Student: The patch in question on maltose acetyltransferase from Corynebacterium is built from loops, with acids crowded beside proline, valine and leucine, and an arginine close by. A binder has to answer the charge without neglecting the greasy parts. Here are the target and the starting nanobody, each numbered straight through from its first residue.
Target: MIASAGWEIAHPIVVGKQAWLGAGVIVLPGVTIGERAVIGAGSVVTHDIPDDTIAYGNPARVIRTANPHTTYEL
Starting nanobody: QVQLQESGGGLVQAGGSLTLSCAVSGLTYTIYAMGWFRQAPGKEREFVAAIRLKDGSTYYTDSVKGRFTISRDNAKNTVFLQMNSLKPEDTAVYYCAASGLSYYRDQYDERKYHYWGQGTQVTVSS

This is the structural model for those sequences.
């Protein structure tokens, strides 16, 4: 049942350009998966995954950067 | 690992000024925005200010507009919060935060900040 007036219930999922999600990944509402992020198969993504990172597990954890050093400067 | 360290907090009389600094190190991951949040005792953490690093756009919560200024110094990987005309209501632990996402809409949403400092106490006496 949808709660009555005044509550915000939409929390979109955003998947960044060139992100790669393995088979069977589950993404919770409100999560953003960054550009070029890699999500291992079977992972459950409960929090944002930053750009250019590799994440696995349930809950998914970032295990390393996909780049040796960032290509996007401040 | 991205590490954030706040400094510059302390005790100040109402009407006074403080400058908080946030030094960023361990840039293993790219950051795209930096912000300040604060938490008063017994309250939820709230957004104060943010700056997008690519274009320098700044954002402020209404209660600090005109009194606080966020700025940055890329040469030192440091972000500042200049706080003027301080009020007792500004008393809180102030946290520096950074976003690892190049694209997102809501600078106010703490869930979009992925790296956090340990906080620095600001106390404003009447």

Tutor: None of these nanobodies has been made or tested; the structures and the effects on binding are all computed predictions. In the starting model, CDR3 does most of the work. The binder's Leu101 rests against the target's Thr32, Asp48 and Pro50, while Gly100 and Ser102 hydrogen-bond to the target's Asp51. Lys112 and His114 reach the target's Asp48. From CDR1, Tyr29 lies against the target's Thr53, Val62 and Thr65, and Tyr32 against its Asp51.

Student: Take Lys112→Phe. That lysine makes a salt bridge with the target's Asp48 and hydrogen bonds to Thr32 and the backbone of Gly30. What happens without it?

Tutor: Predicted affinity hardly changes, so the starting nanobody remains the best design so far. Phe112 finds no lasting contact, and the binder settles in a shifted position. That shift may make up for the lost polar contacts, though the listed contacts don't show how.

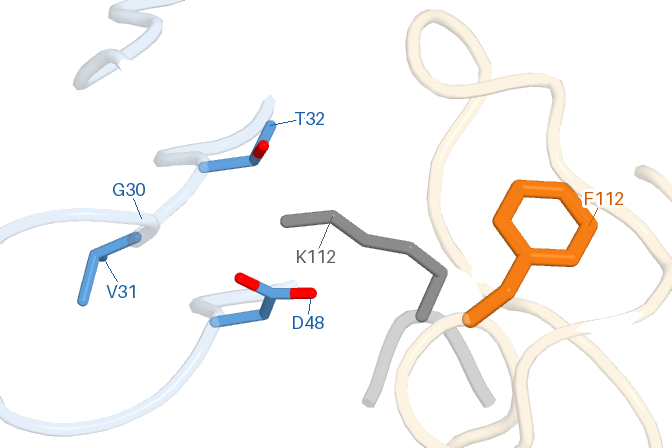
Lys112→Phe, with the old side chain in gray, the new one in orange and the target's Gly30, Val31, Thr32 and Asp48 in blue. Each close-up shows one of several predicted models, with close polar atoms joined by dashes; the discussion ignores those that don't recur across predictions.

Student: Now four together: Tyr29→Ile + Tyr32→Thr + Gly100→Ala + Leu101→Tyr. These cover both CDR1 tyrosines, the glycine whose backbone bonds to the target's Asp51, and the leucine against its Pro50.

Tutor: This mutant is predicted to bind more weakly, and the start is kept. The model no longer places the binder reliably, so there are no new contacts to read. Losing two aromatic rings from CDR1 may contribute, but nothing here separates the four substitutions.

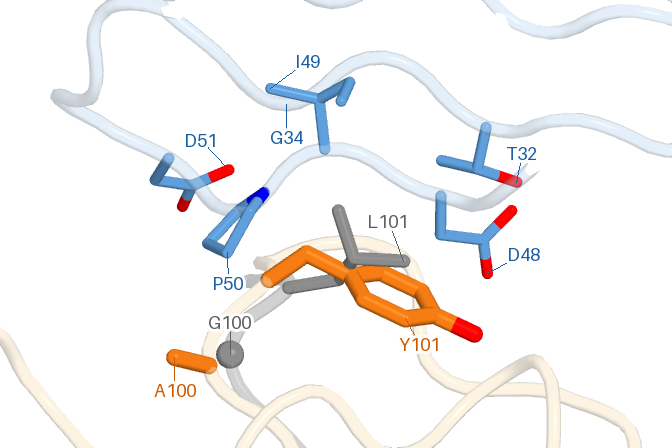
Leu101→Tyr and Gly100→Ala near the target's Thr32, Gly34, Asp48, Ile49, Pro50 and Asp51.

Student: What about Arg105→Tyr, in CDR3? The arginine has no lasting contact with the target.

Tutor: The prediction is level with the start, which stays in place. Tyr105 has no lasting contact either, so a side chain that does little is probably being exchanged for another that does little.

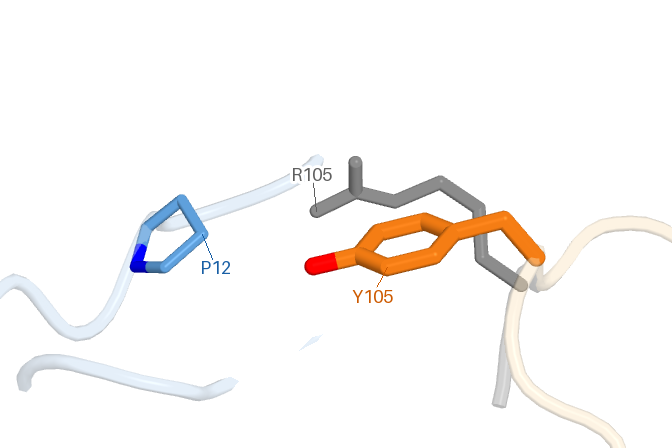
Arg105→Tyr, with the target's Pro12 the only target residue drawn.

Student: Back to CDR1, with Tyr29→Lys + Thr30→Ala + Ile31→Val + Tyr32→Gly. The two tyrosines touch the target; Thr30 and Ile31 don't.

Tutor: Predicted affinity falls, and the starting nanobody is still the one to beat. No dependable placement emerges. Both aromatic side chains disappear again, which plausibly costs contact surface, but the blame can't be assigned to any one substitution.

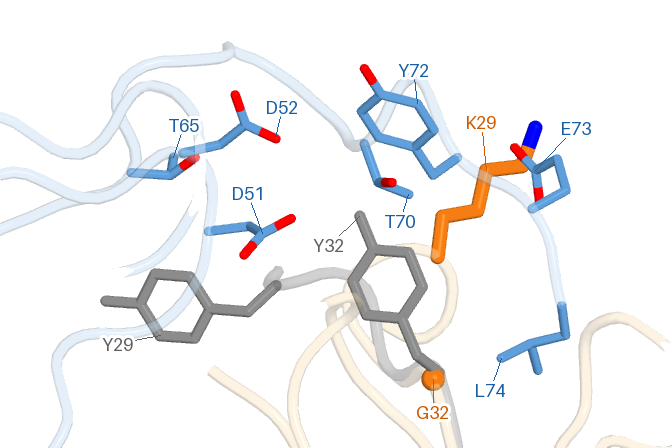
Tyr29→Lys and Tyr32→Gly, laid onto the earlier design's position, with the target's Asp51, Asp52, Thr65, Thr70, Tyr72, Glu73 and Leu74.

Student: Suppose the ring at 32 is enlarged instead: Tyr32→Trp. The tyrosine sits against the target's Asp51.

Tutor: That makes almost no difference to predicted binding, so nothing is carried forward. Trp32 keeps the contact with Asp51, and the binder's Asn77 picks up one with the target's Leu74. A larger ring probably still leaves the acid's charge unanswered.

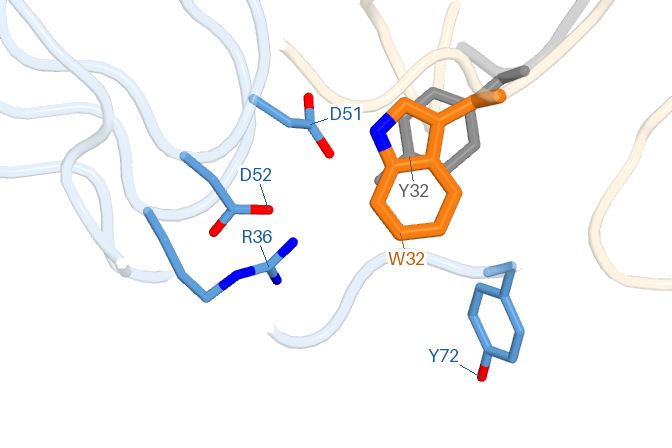
Tyr32→Trp beside the target's Arg36, Asp51, Asp52 and Tyr72.

Student: Tyr115→Met lies near the end of CDR3, where the tyrosine only grazes the target's Pro50.

Tutor: The mutant comes out about even, and the start stands. Met115 makes no lasting contact, while the binder's Tyr29 now reaches Pro50. Since the original contact was so slight, there was probably little to lose.

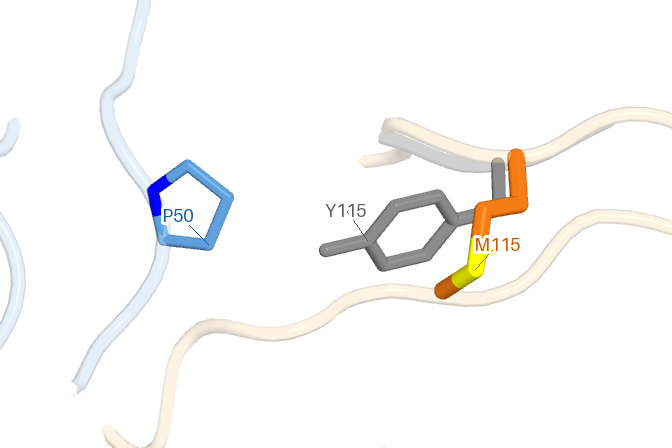
Tyr115→Met near the target's Pro50.

Student: Leu101→Phe keeps a greasy side chain where leucine meets the target's Thr32, Asp48 and Pro50. Is an aromatic ring as good?

Tutor: It is predicted to bind more weakly, so Leu101 stays. The model finds no trustworthy placement for the mutant. Phenylalanine is bulkier than leucine, and the likely reading is that this spot has little room to spare.

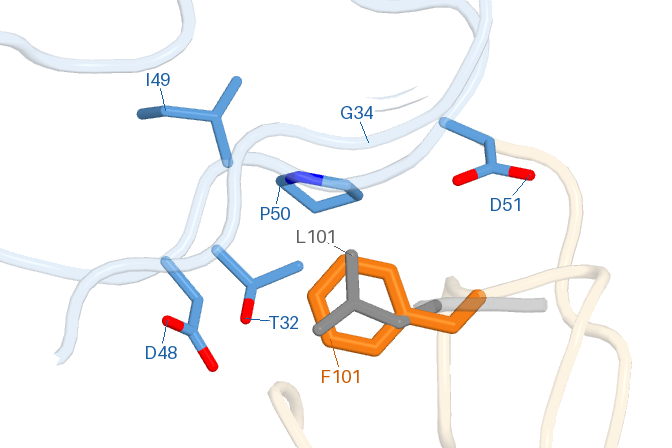
Leu101→Phe near the target's Thr32, Gly34, Asp48, Ile49, Pro50 and Asp51.

Student: Next, Ile31→Leu + Ser102→Thr. Ile31 touches nothing on the target, and Ser102 hydrogen-bonds to its Asp51.

Tutor: Predicted affinity drops, and the start is retained. Threonine keeps the hydroxyl but adds a methyl group, which may crowd the site. With the binding position unresolved and two substitutions made at once, that remains a suspicion.

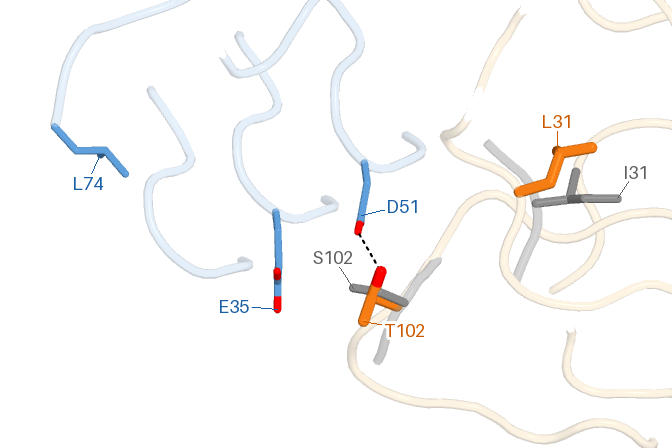
Ser102→Thr and Ile31→Leu, with the target's Glu35, Asp51 and Leu74.

Student: And Ile31→Leu + Gly100→Lys + Arg111→Asn + Lys112→Tyr? Gly100 offers its backbone to the target's Asp51, Arg111 comes only marginally near Asp48, and Lys112 holds Asp48, Thr32 and Gly30.

Tutor: Weaker again, by prediction, with no convincing placement, so none of the four is adopted. Two positive charges leave the neighborhood of Asp48 and one arrives at position 100. That reshuffling may hurt, but the group can't be untangled.

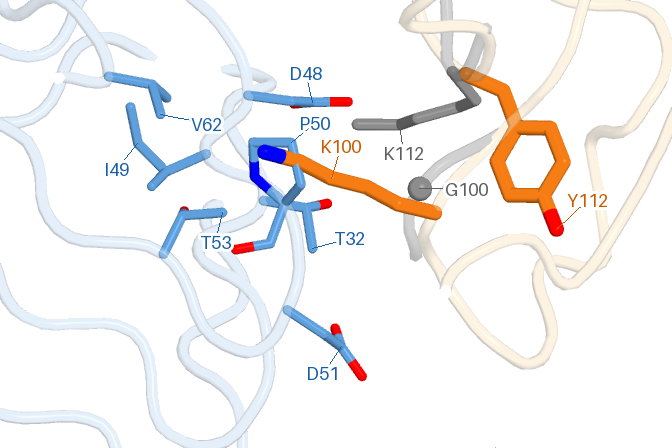
Lys112→Tyr and Gly100→Lys, laid onto the earlier design's position, with the target's Thr32, Asp48, Ile49, Pro50, Asp51, Thr53 and Val62.

Student: Consider Tyr32→Arg + Lys112→Asp. One puts a positive charge where tyrosine touches the target's Asp51; the other reverses the charge that pairs with its Asp48.

Tutor: The two leave predicted affinity roughly where it was, and the starting nanobody is kept. Arg32 forms salt bridges with the target's Asp51 and Asp52 but sits close to its Arg36, while Asp112 faces Asp48, like against like. The binder shifts, its Arg105 takes over pairing with Asp48 and bonds to the backbone of Gly30, and Tyr29 loses Thr53. Gains and losses in charge pairing may roughly cancel.

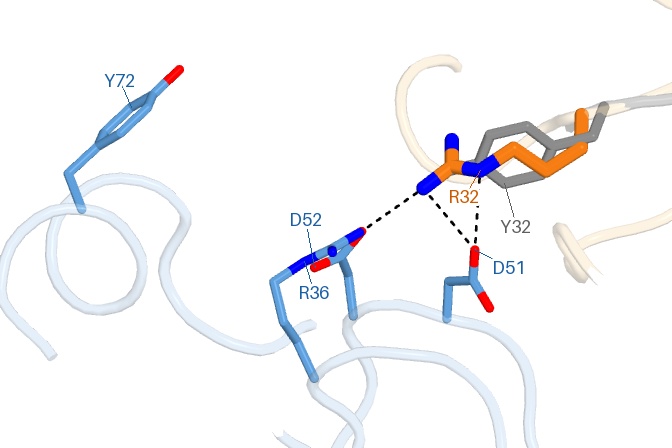
Tyr32→Arg near the target's Arg36, Asp51, Asp52 and Tyr72.

Student: Then Tyr32→Lys alone, with Lys112 left intact. The tyrosine's contact is again the target's Asp51.

Tutor: This mutant is predicted to bind more tightly and becomes the best design so far. Lys32 still lies against Asp51 and adds a salt bridge with the target's Asp52. The binder moves a little: Lys112 gains side-chain packing with Asp48, and Tyr29 gives up Thr53. A positive charge probably suits this acidic corner better than a neutral ring.

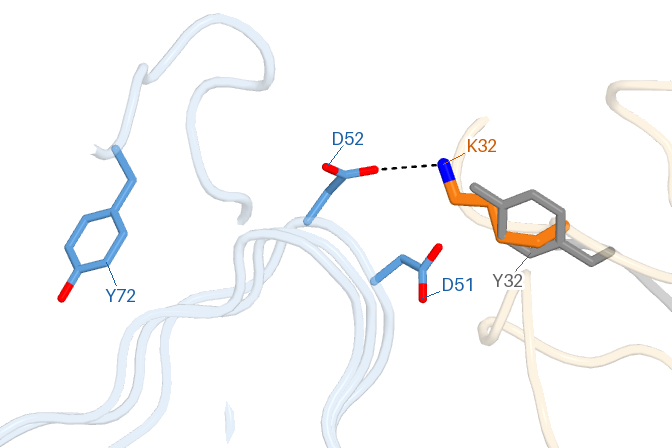
Tyr32→Lys with the target's Asp51, Asp52 and Tyr72.

Student: With Lys32 in place, what does Asp106→Val do? That CDR3 aspartate has no lasting contact.

Tutor: Predicted affinity rises again, so Val106 joins Lys32 in the best design so far. Valine makes no steady contact either, although the binder shifts. Removing a negative charge from a loop that faces an acid-rich surface may ease repulsion, but the contacts themselves don't explain the gain.

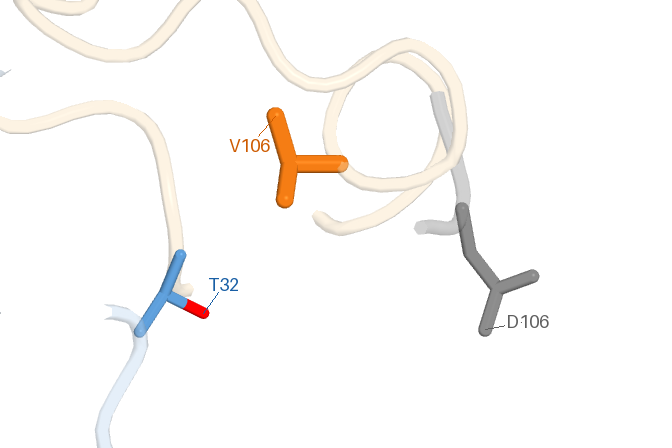
Asp106→Val, with the old binder laid onto the new position and the target's Thr32 drawn.

Student: Arg105→Lys, on that design? The arginine is still free of the target.

Tutor: No real change is predicted, and Arg105 stays. Lysine is equally without contact and carries the same charge, so a flat result is unsurprising.

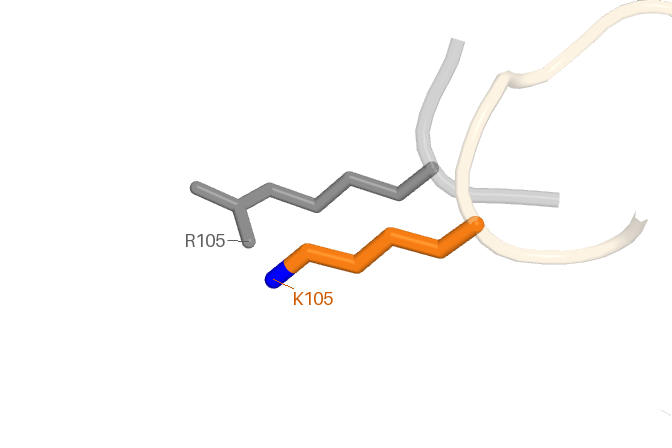
Arg105→Lys, with no target residue close enough to be drawn.

Student: His114→Lys looks tempting, since the histidine hydrogen-bonds to the target's Asp48 and lies against it.

Tutor: Yet the mutant is predicted to bind far more weakly, and His114 is kept. The model loses any dependable placement. A lysine near an aspartate sounds favorable, so charge alone doesn't account for this, and the contacts offer no explanation.

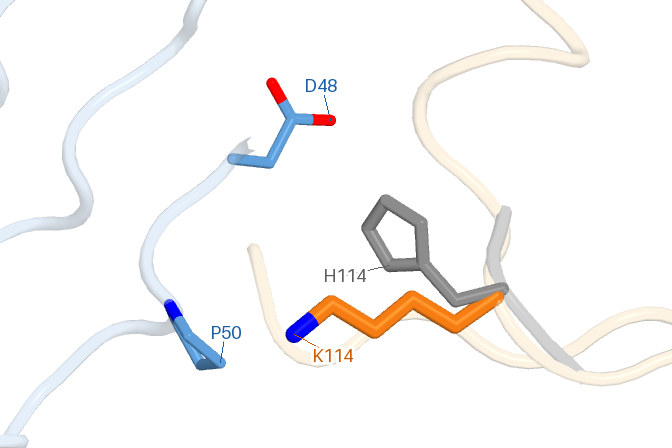
His114→Lys, laid onto the earlier design's position, with the target's Asp48 and Pro50.

Student: Here is a CDR3 set: Gly100→Leu + Tyr103→Ile + Gln107→Leu + His114→Phe. Gly100 has its backbone bond to the target's Asp51, Tyr103 touches Val14, Gln107 touches nothing, and His114 holds Asp48.

Tutor: Together they are predicted to bind more tightly, and all four are carried forward. Leu100 keeps the backbone bond and adds contact with the target's Pro50, which Phe114 also meets in place of Asp48. Ile103 touches Val14, Gly16 and Glu35, and Val106 now reaches Val14; Leu107 stays clear of the target. More greasy contact is the likely benefit, but the set doesn't show which member matters.

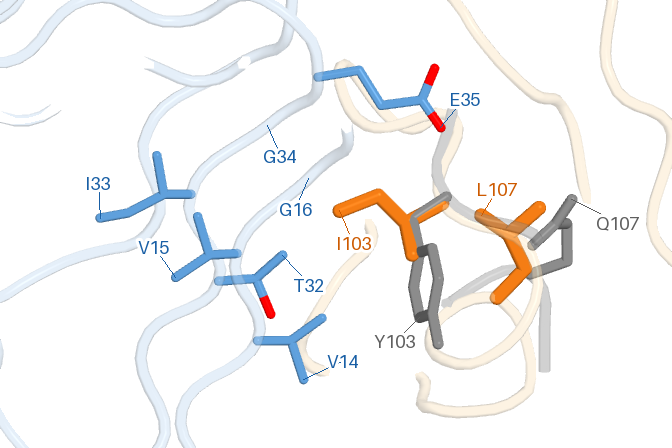
Tyr103→Ile and Gln107→Leu, with the target's Val14, Val15, Gly16, Thr32, Ile33, Gly34 and Glu35.

Student: Does Arg105→Lys behave differently in this new setting, where the arginine just brushes the target's Val14?

Tutor: Not by much: predicted affinity is essentially unchanged, and arginine remains. Lys105 makes a firmer contact with Val14, but one modest contact at the same charge probably adds little.

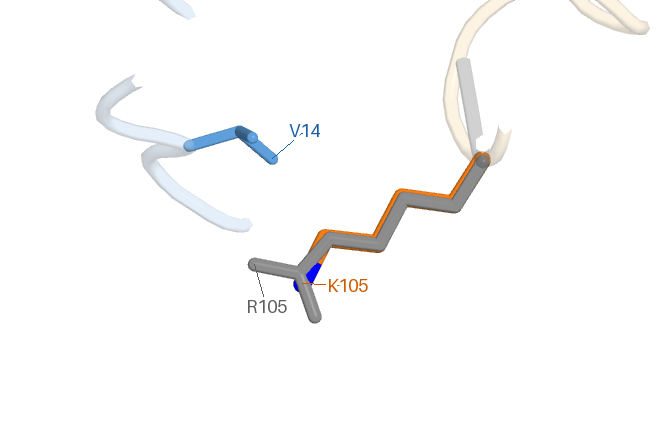
Arg105→Lys beside the target's Val14.

Student: Arg52→Asn + Tyr104→Asp pairs a CDR2 residue with a CDR3 one, and neither touches the target.

Tutor: The pair is predicted to bind more tightly, so both enter the best design so far. Neither new side chain makes contact; the changes appear elsewhere. Val24 meets the target's Leu74, Tyr29 meets Thr71, and Lys32 bonds to the backbone of Thr70. Lys54 is no longer crowded by the target's Arg36, though Leu101 loses Asp48. Removing one positive charge and adding a negative one may rebalance the binder around that arginine, but the effect is indirect and the two aren't separated.

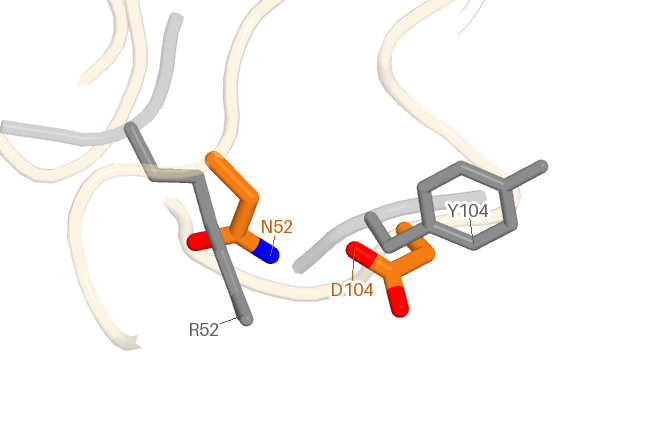
Arg52→Asn and Tyr104→Asp, with no target residue close enough to be drawn.

Student: Ser102→Tyr, then. The serine now hydrogen-bonds to the target's Glu35 and Asp51, and its backbone bonds to Asp51 too.

Tutor: Predicted affinity falls sharply, and Ser102 stays. No reliable placement survives. Tyrosine also has a hydroxyl, so the likelier problem is its size in a spot that serine fits.

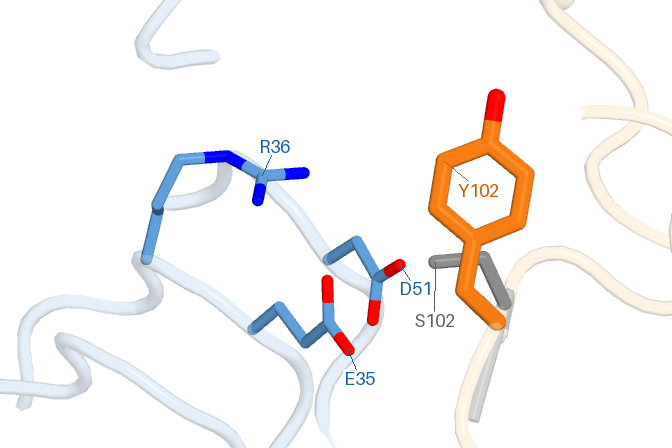
Ser102→Tyr near the target's Glu35, Arg36 and Asp51.

Student: Which design stands at the end?

Tutor: The one carrying Tyr32→Lys, Asp106→Val, the CDR3 set of four, and Arg52→Asn + Tyr104→Asp. It is predicted to bind far more tightly than the start.
Best design overall: QVQLQESGGGLVQAGGSLTLSCAVSGLTYTIKAMGWFRQAPGKEREFVAAINLKDGSTYYTDSVKGRFTISRDNAKNTVFLQMNSLKPEDTAVYYCAASLLSIDRVLYDERKYFYWGQGTQVTVSS

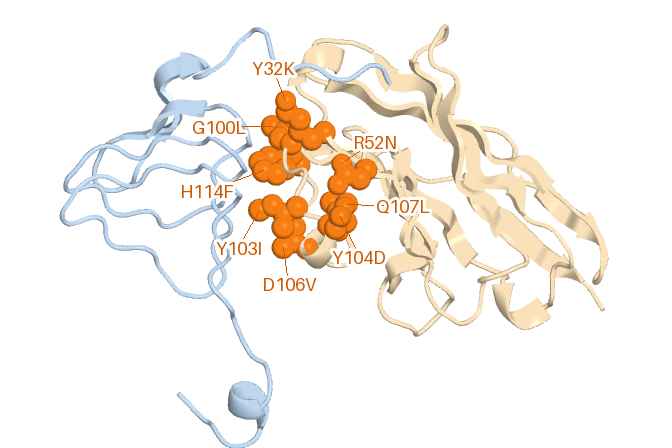
The whole complex, target in pale blue and binder in pale orange, with the side chains that differ from the start as orange spheres.

Student: So what does this target want from a binder?

Tutor: The predictions favor a positive side chain at 32, facing the target's Asp51 and Asp52. Lysine helps there on its own; tryptophan adds nothing, and arginine was tried only alongside Lys112→Asp. At 101 they favor leucine against Thr32 and Pro50, and at 102 a small serine bonding to Glu35 and Asp51. Bulk is the thing to avoid at both.

Around the target's Val14 and Pro50, greasy side chains look right: leucine at 100, isoleucine at 103, valine at 106 and phenylalanine at 114. Only valine's benefit is isolated; the others arrived together. Lysine at 114 is best avoided, a reminder that a nearby acid doesn't guarantee a welcome for positive charge.

Lys112 pairs well with Asp48 in the final model, yet phenylalanine there cost the starting design almost nothing, so its importance is unsettled. Position 105 is forgiving. Tyr29 is worth keeping for now, since it was replaced only within groups that lost. Asparagine at 52 and aspartate at 104 are favored as a pair, a sign that residues away from the contact surface can matter too.